Scientist: The target is riboflavin synthase from a candidate-phylum bacterium, possibly just one domain of it. The site combines a helix near its C-terminus with nearby loops and a short strand.

The target sequence is: MFSGIVVEVGKIRKVVRKSLIRLEIVSNLDLTIGDSVSVDGVCLTVVKRTKGYFAVEISQDTANRTTLKKISTGKEVNLEPPLRVGDYLSGHFVSGHVDTTSRIIRKRKIDGEFIYTFSIPKGGVDYLIPMGSITIDGISFTVKEVERNYFSVTVIPQTIKSTTIGNKKVGDLVNIEYDLIARYLKQWTSRS

The starting minibinder, two helices joined by a loop, is: DKKKKRKKLRKKLRRELIELYYKFKKKPEKYGGKLTIEEYLELLREFLKKGRAIVKRFEEELKQ

Computed backbone of the complex, before any changes:
């Protein structure tokens, strides 16, 4: 369970592609074997912990749904440790189960605000609610505008500085997790 | 006809559920803008109860 507040930007140290994808990630997070961790919004289990880095393993199903399928050595990833009992949800409730990917369509700076626009994945429009929540690469955002084929969020300067989002380019893929509440709304309105 | 009535009612249902969602989104302001996990789960339970009641009312309306 996560809040969509990135704690650390880690760096991919090593990638091994066999029946599973194994990632070694440079990190100072206090993690032990068996812990969950969010990696670009993907909930993964720590399988090795050594001073300076940890390792996780990724199933083919998870890889196929996320940006981690094609992740490479040297790339940066957003990291969030699991919430503990009594912790605050500073963003929103984030499961770490990525739904799909989207692309950055446009990045703009208007009156000191950063506005990022993303494509809407097929079938995703009903999960996007203006002023609602969305998770992008493990980062909790508030939805600004929703159009037929794209949606936007406002990105504050602190988020630019403390996450990978500021270094992403137009055309880059990002992980999308829809808000739990939006799923209930879609489910309830899809019944005949 | 019946198909048109059903489509119109679903749009109305979605609008009412979105209004409920906006009320839910505003409740953290009562807690200083932060919720614990436990507080969030309590608010989620309340949202689900109210949302299901709205859905049930519209489903009964569709049976007419």
């Amino acid at each position: 369970m996560f809040s969509g507040i990135v704690v650390e930007v880690g760096k991919i140290r090593k990638v091994v592609r066999k029946s599973l994808i194994r990632l070694e990630i440079v990190s100072n997070l206090d993690l032990t074997i068996g812990d969950s961790v969010s990696v670009d919004g993907v909930c993964l289990t720590v399988v090795k912990r050594t001073k300076g880095y940890f390792a996780v393993e990724i199933s083919q199903d998870t890889a196929n749904r996320t940006t981690l399928k094609k992740i490479s050595t040297g790339k940066e990833v957003n990291l969030e440790p699991p919430l503990r009992v009594g912790d605050y949800l500073s963003g929103h409730f984030v499961s770490g189960h990525v739904d799909t990917t989207s692309r950055i369509i446009r990045k703009r700076k208007i009156d000191g605000e950063f506005i990022y626009t993303f494509s809407i994945p097929k079938g995703g429009v009903d999960y996007l609610i203006p002023m609602g929540s969305i998770t992008i690469d493990g980062i909790s955002f508030t939805v600004k505008e929703v159009e037929r084929n794209y949606f936007s969020v406002t990105v504050i300067p602190q988020t630019i500085k403390s996450t990978t989002i500021g270094n992403k380019k137009v055309g880059d893929l990002v992980n999308i997790e829809y808000d739990l509440i939006a799923r209930y709304l879609k489910q309830w309105t899809s019944r005949s | 006809d019946k198909k048109k009535k059903r489509k119109k009612l679903r749009k109305k249902l979605r609008r009412e559920l979105i209004e409920l969602y906006y009320k839910f989104k505003k409740k953290p302001e009562k807690y200083g803008g932060k919720l614990t996990i436990e507080e969030y789960l309590e608010l989620l339970r309340e949202f689900l109860k109210k949302g299901r009641a709205i859905v049930k009312r519209f489903e009964e309306e569709l049976k007419q």

Colleague: All the structures and binding effects here are predicted by a model, with none measured in a laboratory. Each variant is built from and compared with the best design so far, which we call the reference.

Scientist: Take R14K with F47E. Binder Arg14 hydrogen-bonds to the backbone of target Asp126 and touches Thr189, while binder Phe47 rests against target Ile181 and Trp188. Does the pair disrupt association?

Colleague: Yes, predicted association is disrupted. Lys14 keeps Thr189 but loses the hydrogen bond, and Glu47 has no lasting contact, though binder Leu44 now meets Ile181. A charge probably suits that hydrophobic patch poorly, but either edit could be responsible.

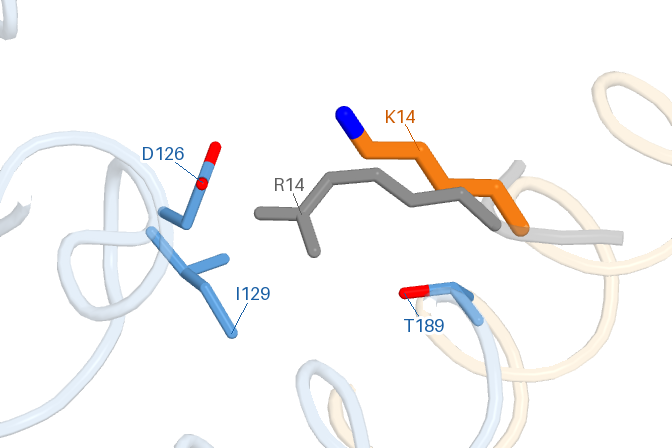
R14K is shown near target Asp126, Ile129 and Thr189, with the old side chain gray, the new one orange and target residues blue. These views use one predicted model apiece and draw its polar contacts as dashes; the text counts only contacts that most of the models share.

Scientist: Binder Leu44, in the second helix, only grazes target Leu180 and Ile181. Does the L44F variant bind more tightly than the reference?

Colleague: No, predicted binding is essentially unchanged, so leucine stays. The ring lies against both residues and target Tyr184, so there seems to be room for it, but no reward.

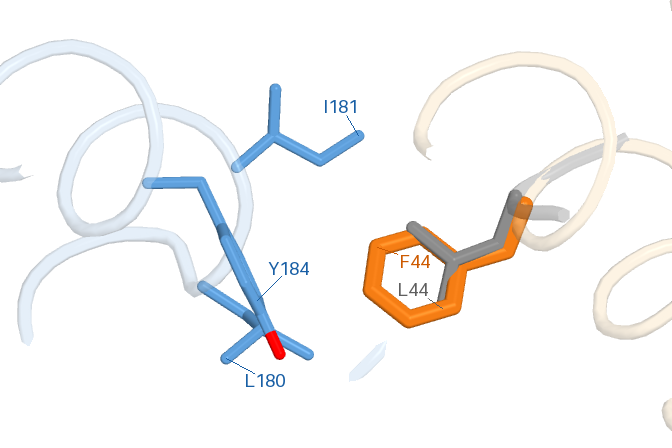
L44F is shown with target Leu180, Ile181 and Tyr184.

Scientist: Binder Phe24, in the first helix, leans on target Ile181. Does binding rise after F24L?

Colleague: No, it stays flat in the model, and the edit is dropped. Leu24 loses that contact, and binder Tyr21 loses its hydrogen bonds and its contact with target Ile129. New contacts may compensate: binder Ile18 meets target Ile129 and Leu185, and binder Arg14 bonds to the backbone of target Leu128.

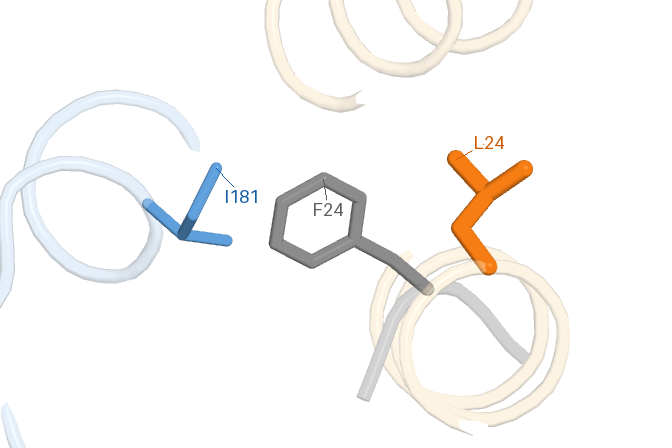
F24L is shown with target Ile181.

Scientist: Binder Glu59, late in the second helix, has no lasting target contact. Would E59D make a stronger or a weaker candidate?

Colleague: Neither; it is predicted to be equivalent, so the reference stands. Asp59 forms a salt bridge with target Arg191, but such pairs often add little when water competes for them.

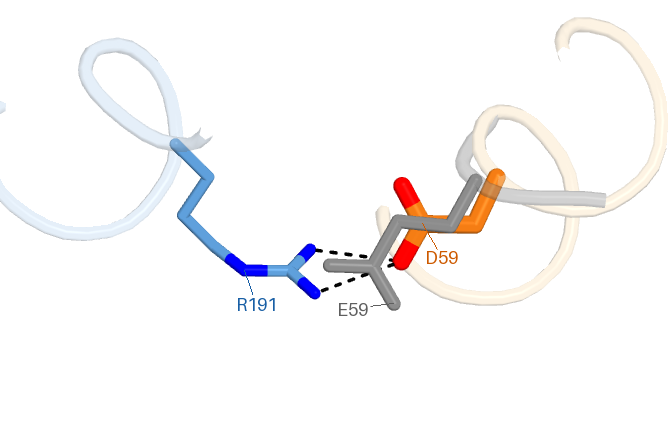
E59D is shown with target Arg191.

Scientist: Binder Tyr40 sits against target Leu89 and Phe93, and binder Phe47 against Ile181 and Trp188. In which direction do Y40D and F47L together push binding?

Colleague: Downward, the model says, so neither is kept. Asp40 retains both neighbours, while Leu47 reaches only Ile181. Binder Ile37 trades target Met1 for Phe93, and binder Leu41 and Leu44 gain contacts. The cost may come from a charge beside hydrophobic residues, the lost Trp188 contact, or both.

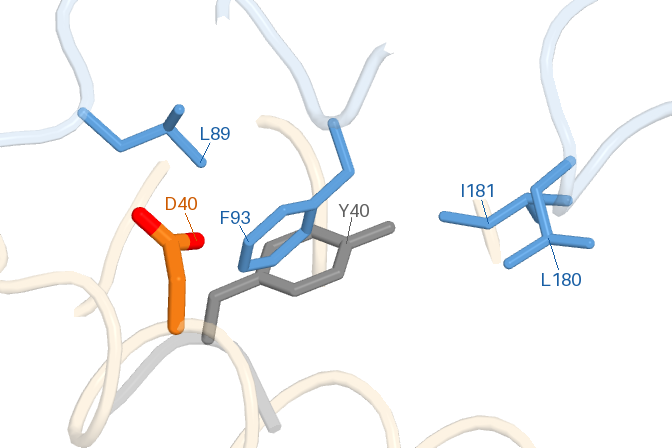
Y40D is shown with target Leu89, Phe93, Leu180 and Ile181.

Scientist: In the binder's loop, Leu35 makes a backbone-to-backbone hydrogen bond with target Leu89. In its second helix, Gly51 brushes target Trp188. Do L35M and G51L disrupt association?

Colleague: Yes, predicted association is severely disrupted, and both are discarded. Met35 keeps the backbone bond, and Leu51 meets target Tyr184 and Trp188. Binder Ile37 and Leu41 gain target Phe93, but Leu13, Arg14 and Phe24 in the first helix all lose contacts. Bulk at position 51 may shift how the binder sits, although neither edit is tested alone.

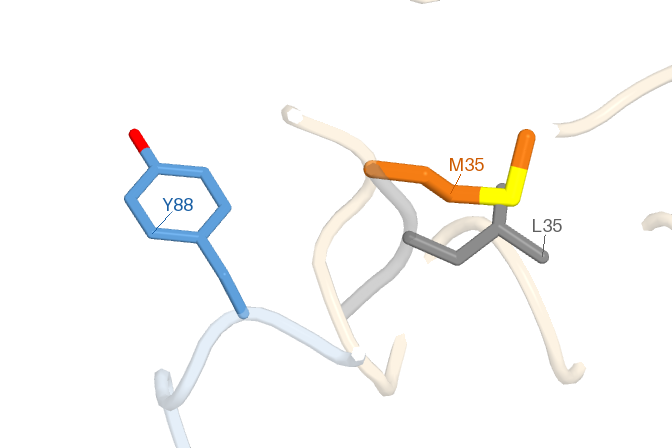
L35M is shown with target Tyr88.

Scientist: Now take L35I with Y40W. Binder Leu35 has that backbone bond, and Tyr40 touches target Leu89 and Phe93. Does this variant bind more tightly than the reference?

Colleague: Yes, it is predicted to bind more tightly, and it becomes the reference. Both positions keep the same partners, so the contacts don't explain the gain. Tryptophan may cover the hydrophobic patch better, or isoleucine may steady the loop, but the credit belongs to the pair.

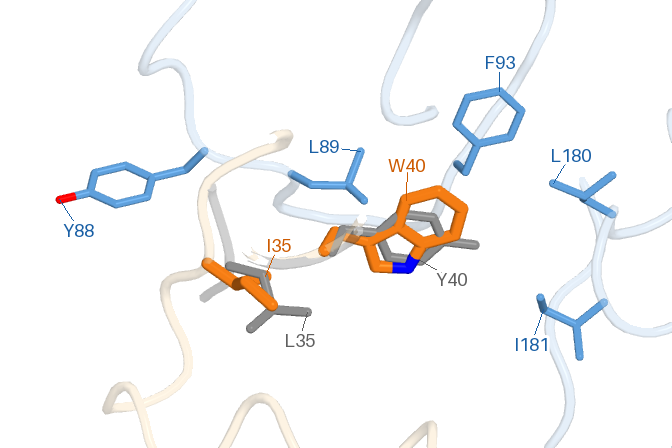
Y40W and L35I are shown with target Tyr88, Leu89, Phe93, Leu180 and Ile181.

Scientist: Near the binder's ends, Arg6 just reaches target Ser192, and Glu60 has no stable target partner. Does binding rise after R6L and E60A?

Colleague: No, computed binding stays flat, and neither carries forward. Leu6 and Ala60 make no lasting target contact, which suggests that both lie outside the working interface.

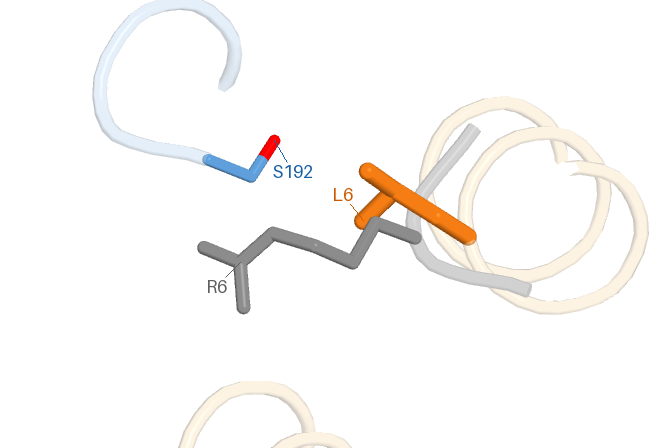
R6L is shown with target Ser192.

Scientist: Binder Tyr21 nestles among target Ile129, Gly132, Ile181 and Leu185, and hydrogen-bonds to Asp179 and the Ser133 backbone. Binder Leu44 skims Leu180 and Ile181. Would Y21L with L44I make a stronger or a weaker candidate?

Colleague: Weaker, by the prediction, so the reference stands. Leu21 keeps the hydrophobic neighbours but loses Gly132 and the hydrogen bonds, while Ile44 settles against Ile181. Binder Arg14 loses its bond to target Asp126 and binder Tyr22 loses Ile129, though binder Lys25 gains Met131. These losses may add up, but the edits can't be separated.

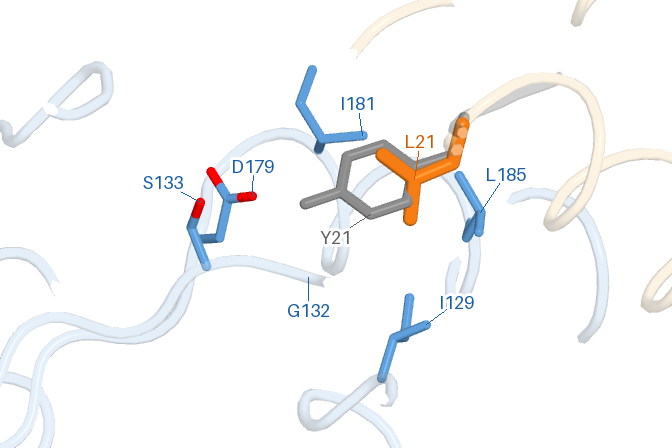
Y21L is shown with target Ile129, Gly132, Ser133, Asp179, Ile181 and Leu185.

Scientist: Binder Pro28, toward the end of the first helix, makes no persistent target contact. In which direction does P28V push binding?

Colleague: Upward in the model, so Val28 joins Ile35 and Trp40 in the reference. Valine doesn't engage the target either. However, the backbone of binder Gly33 gains a hydrogen bond to target Ser90, while binder Ile37 loses its backbone bond to target Asp87. Replacing the rigid proline may let the neighbouring loop settle more favorably.

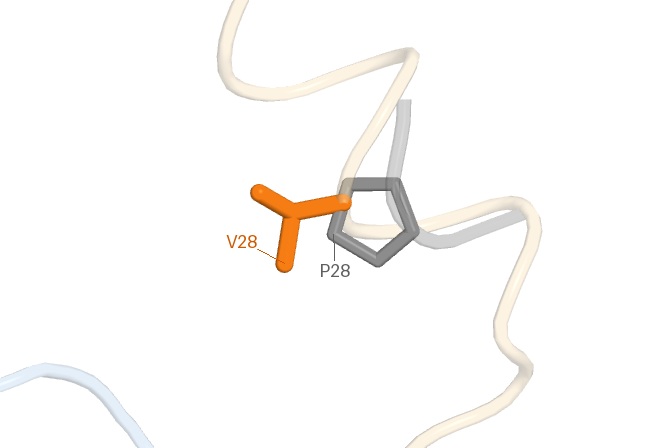
P28V is shown, with no target residue close enough to draw.

Scientist: Binder Lys25 now hydrogen-bonds to target Ser133 and the Met131 backbone. Does K25M disrupt association?

Colleague: No, modelled association is about the same, and lysine stays. Met25 rests against target Met131 and Gly132, and binder Tyr21 picks up Leu185. The added packing may offset the lost hydrogen bonds.

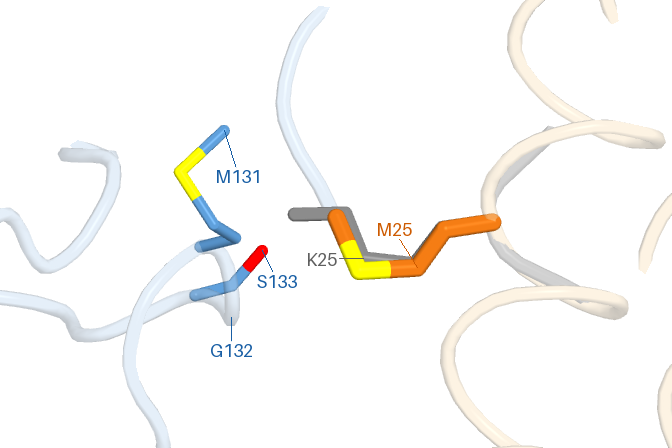
K25M is shown with target Met131, Gly132 and Ser133.

Scientist: In this reference, binder Leu44 lightly touches target Ile181, and binder Ile54 has no lasting target contact. Does the variant with L44F and I54L bind more tightly?

Colleague: No, predicted binding is essentially unchanged, and neither is adopted. Phe44 again reaches target Leu180, Ile181 and Tyr184, while Leu54 stays uninvolved. As before, more contact at position 44 brings no evident benefit.

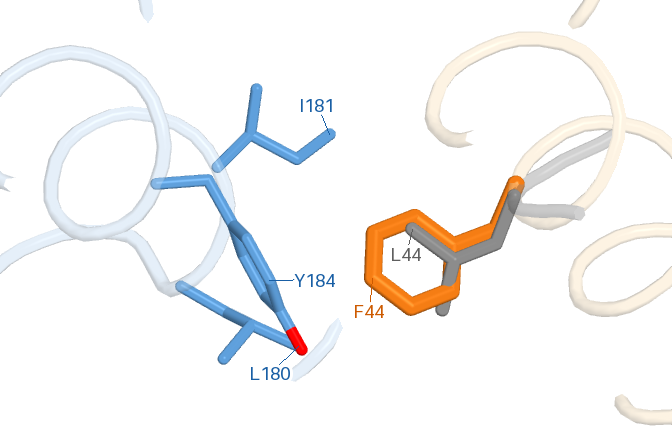
L44F is shown beside target Leu180, Ile181 and Tyr184.

Scientist: Binder Ile37, at the start of the second helix, touches target Met1 and Leu83. Does binding rise after I37V?

Colleague: No, it stays flat in the prediction, so isoleucine remains. Val37 contacts target Leu89 instead, apparently exchanging one hydrophobic resting place for a comparable one.

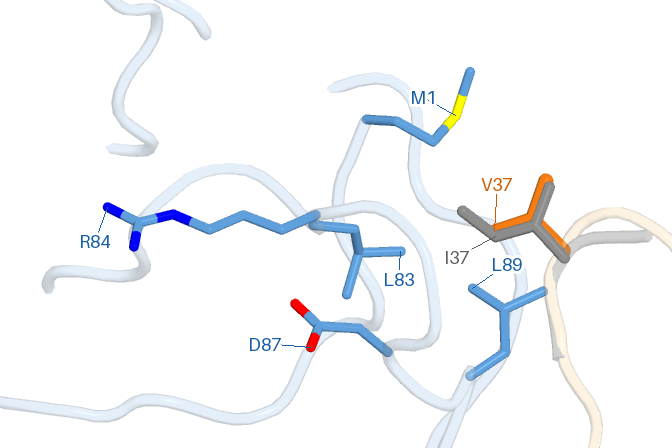
I37V is shown with target Met1, Leu83, Arg84, Asp87 and Leu89.

Scientist: Binder Tyr21 currently touches target Ile129, Gly132 and Ile181, and still bonds to Ser133 and Asp179. Would Y21Q make a stronger or a weaker candidate?

Colleague: Neither; it seems equivalent in the model, and tyrosine stays. Gln21 touches Ile129, Ile181 and Leu185 without those hydrogen bonds. Binder Tyr22 loses target Ile129 and Pro130, while binder Lys25 gains bonds to target Thr142 and the Gly132 backbone, perhaps compensating. So losing the tyrosine's hydrogen bonds cannot by itself explain the result for Y21L with L44I.

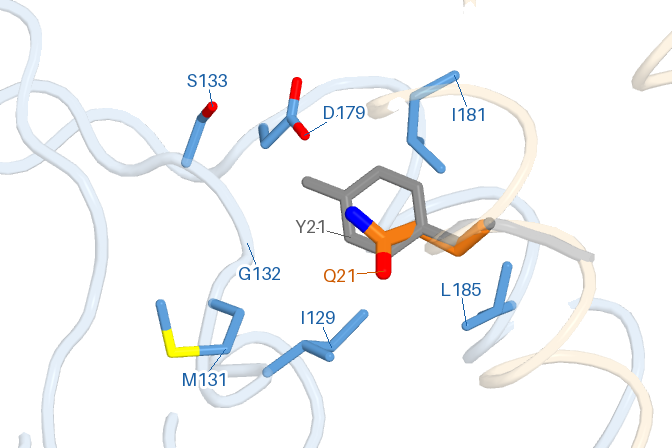
Y21Q is shown with target Ile129, Gly132, Ser133, Asp179, Ile181 and Leu185.

Scientist: Binder Ile18, in the first helix, makes only glancing contact with target Ile129 and Leu185. In which direction does I18V push binding?

Colleague: Nowhere; predicted binding stays put, and so does the reference. Val18 grazes the same residues, so the missing methyl group probably matters little. Binder Arg10 gains a bond to the backbone of target Ser192, to no apparent effect.

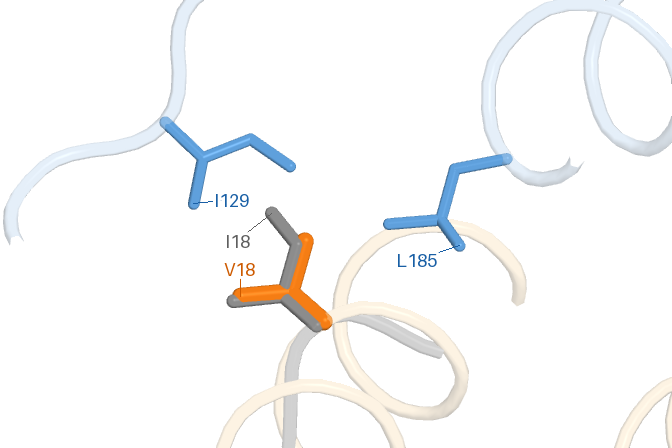
I18V is shown with target Ile129 and Leu185.

Scientist: Which design is best overall?

Colleague: The one carrying L35I, Y40W and P28V. It is predicted to bind better than the starting design, and its interface is modelled with confidence.

Its sequence is: DKKKKRKKLRKKLRRELIELYYKFKKKVEKYGGKITIEEWLELLREFLKKGRAIVKRFEEELKQ

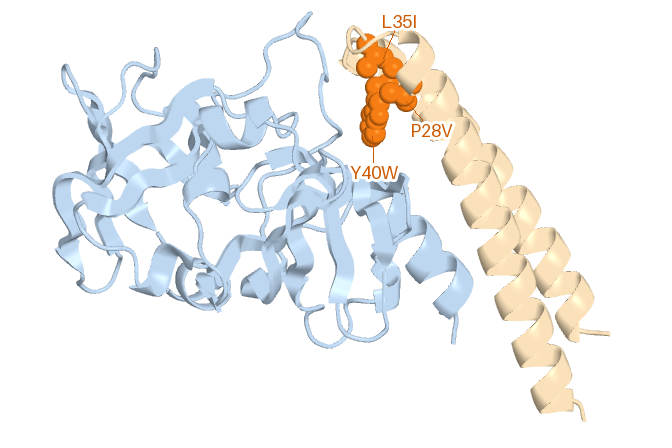
The whole final complex is shown with the target pale blue, the binder pale orange and side chains that differ from the start as orange spheres.

Scientist: What does this target want from a binder?

Colleague: The predictions favor hydrophobic cover for the target's helix around Ile181, Tyr184, Leu185 and Trp188, supplied by binder Leu17, Phe47, Leu48 and Val55. Binder Arg14, Tyr21, Tyr22 and Lys25 add hydrogen bonds, though glutamine at 21 or methionine at 25 serves about as well.

At target Leu89 and Phe93, they favor a large aromatic at binder position 40, with tryptophan doing best alongside Ile35, whose backbone bonds to Leu89. They also prefer valine to proline at 28, ahead of the binder's loop.

They argue against acidic residues at 40 or 47, losing the ring at 47, bulk at 51, and Leu21 combined with Ile44, though each warning rests on paired edits. Extra packing at 44 and a salt bridge at 59 bring no predicted gain.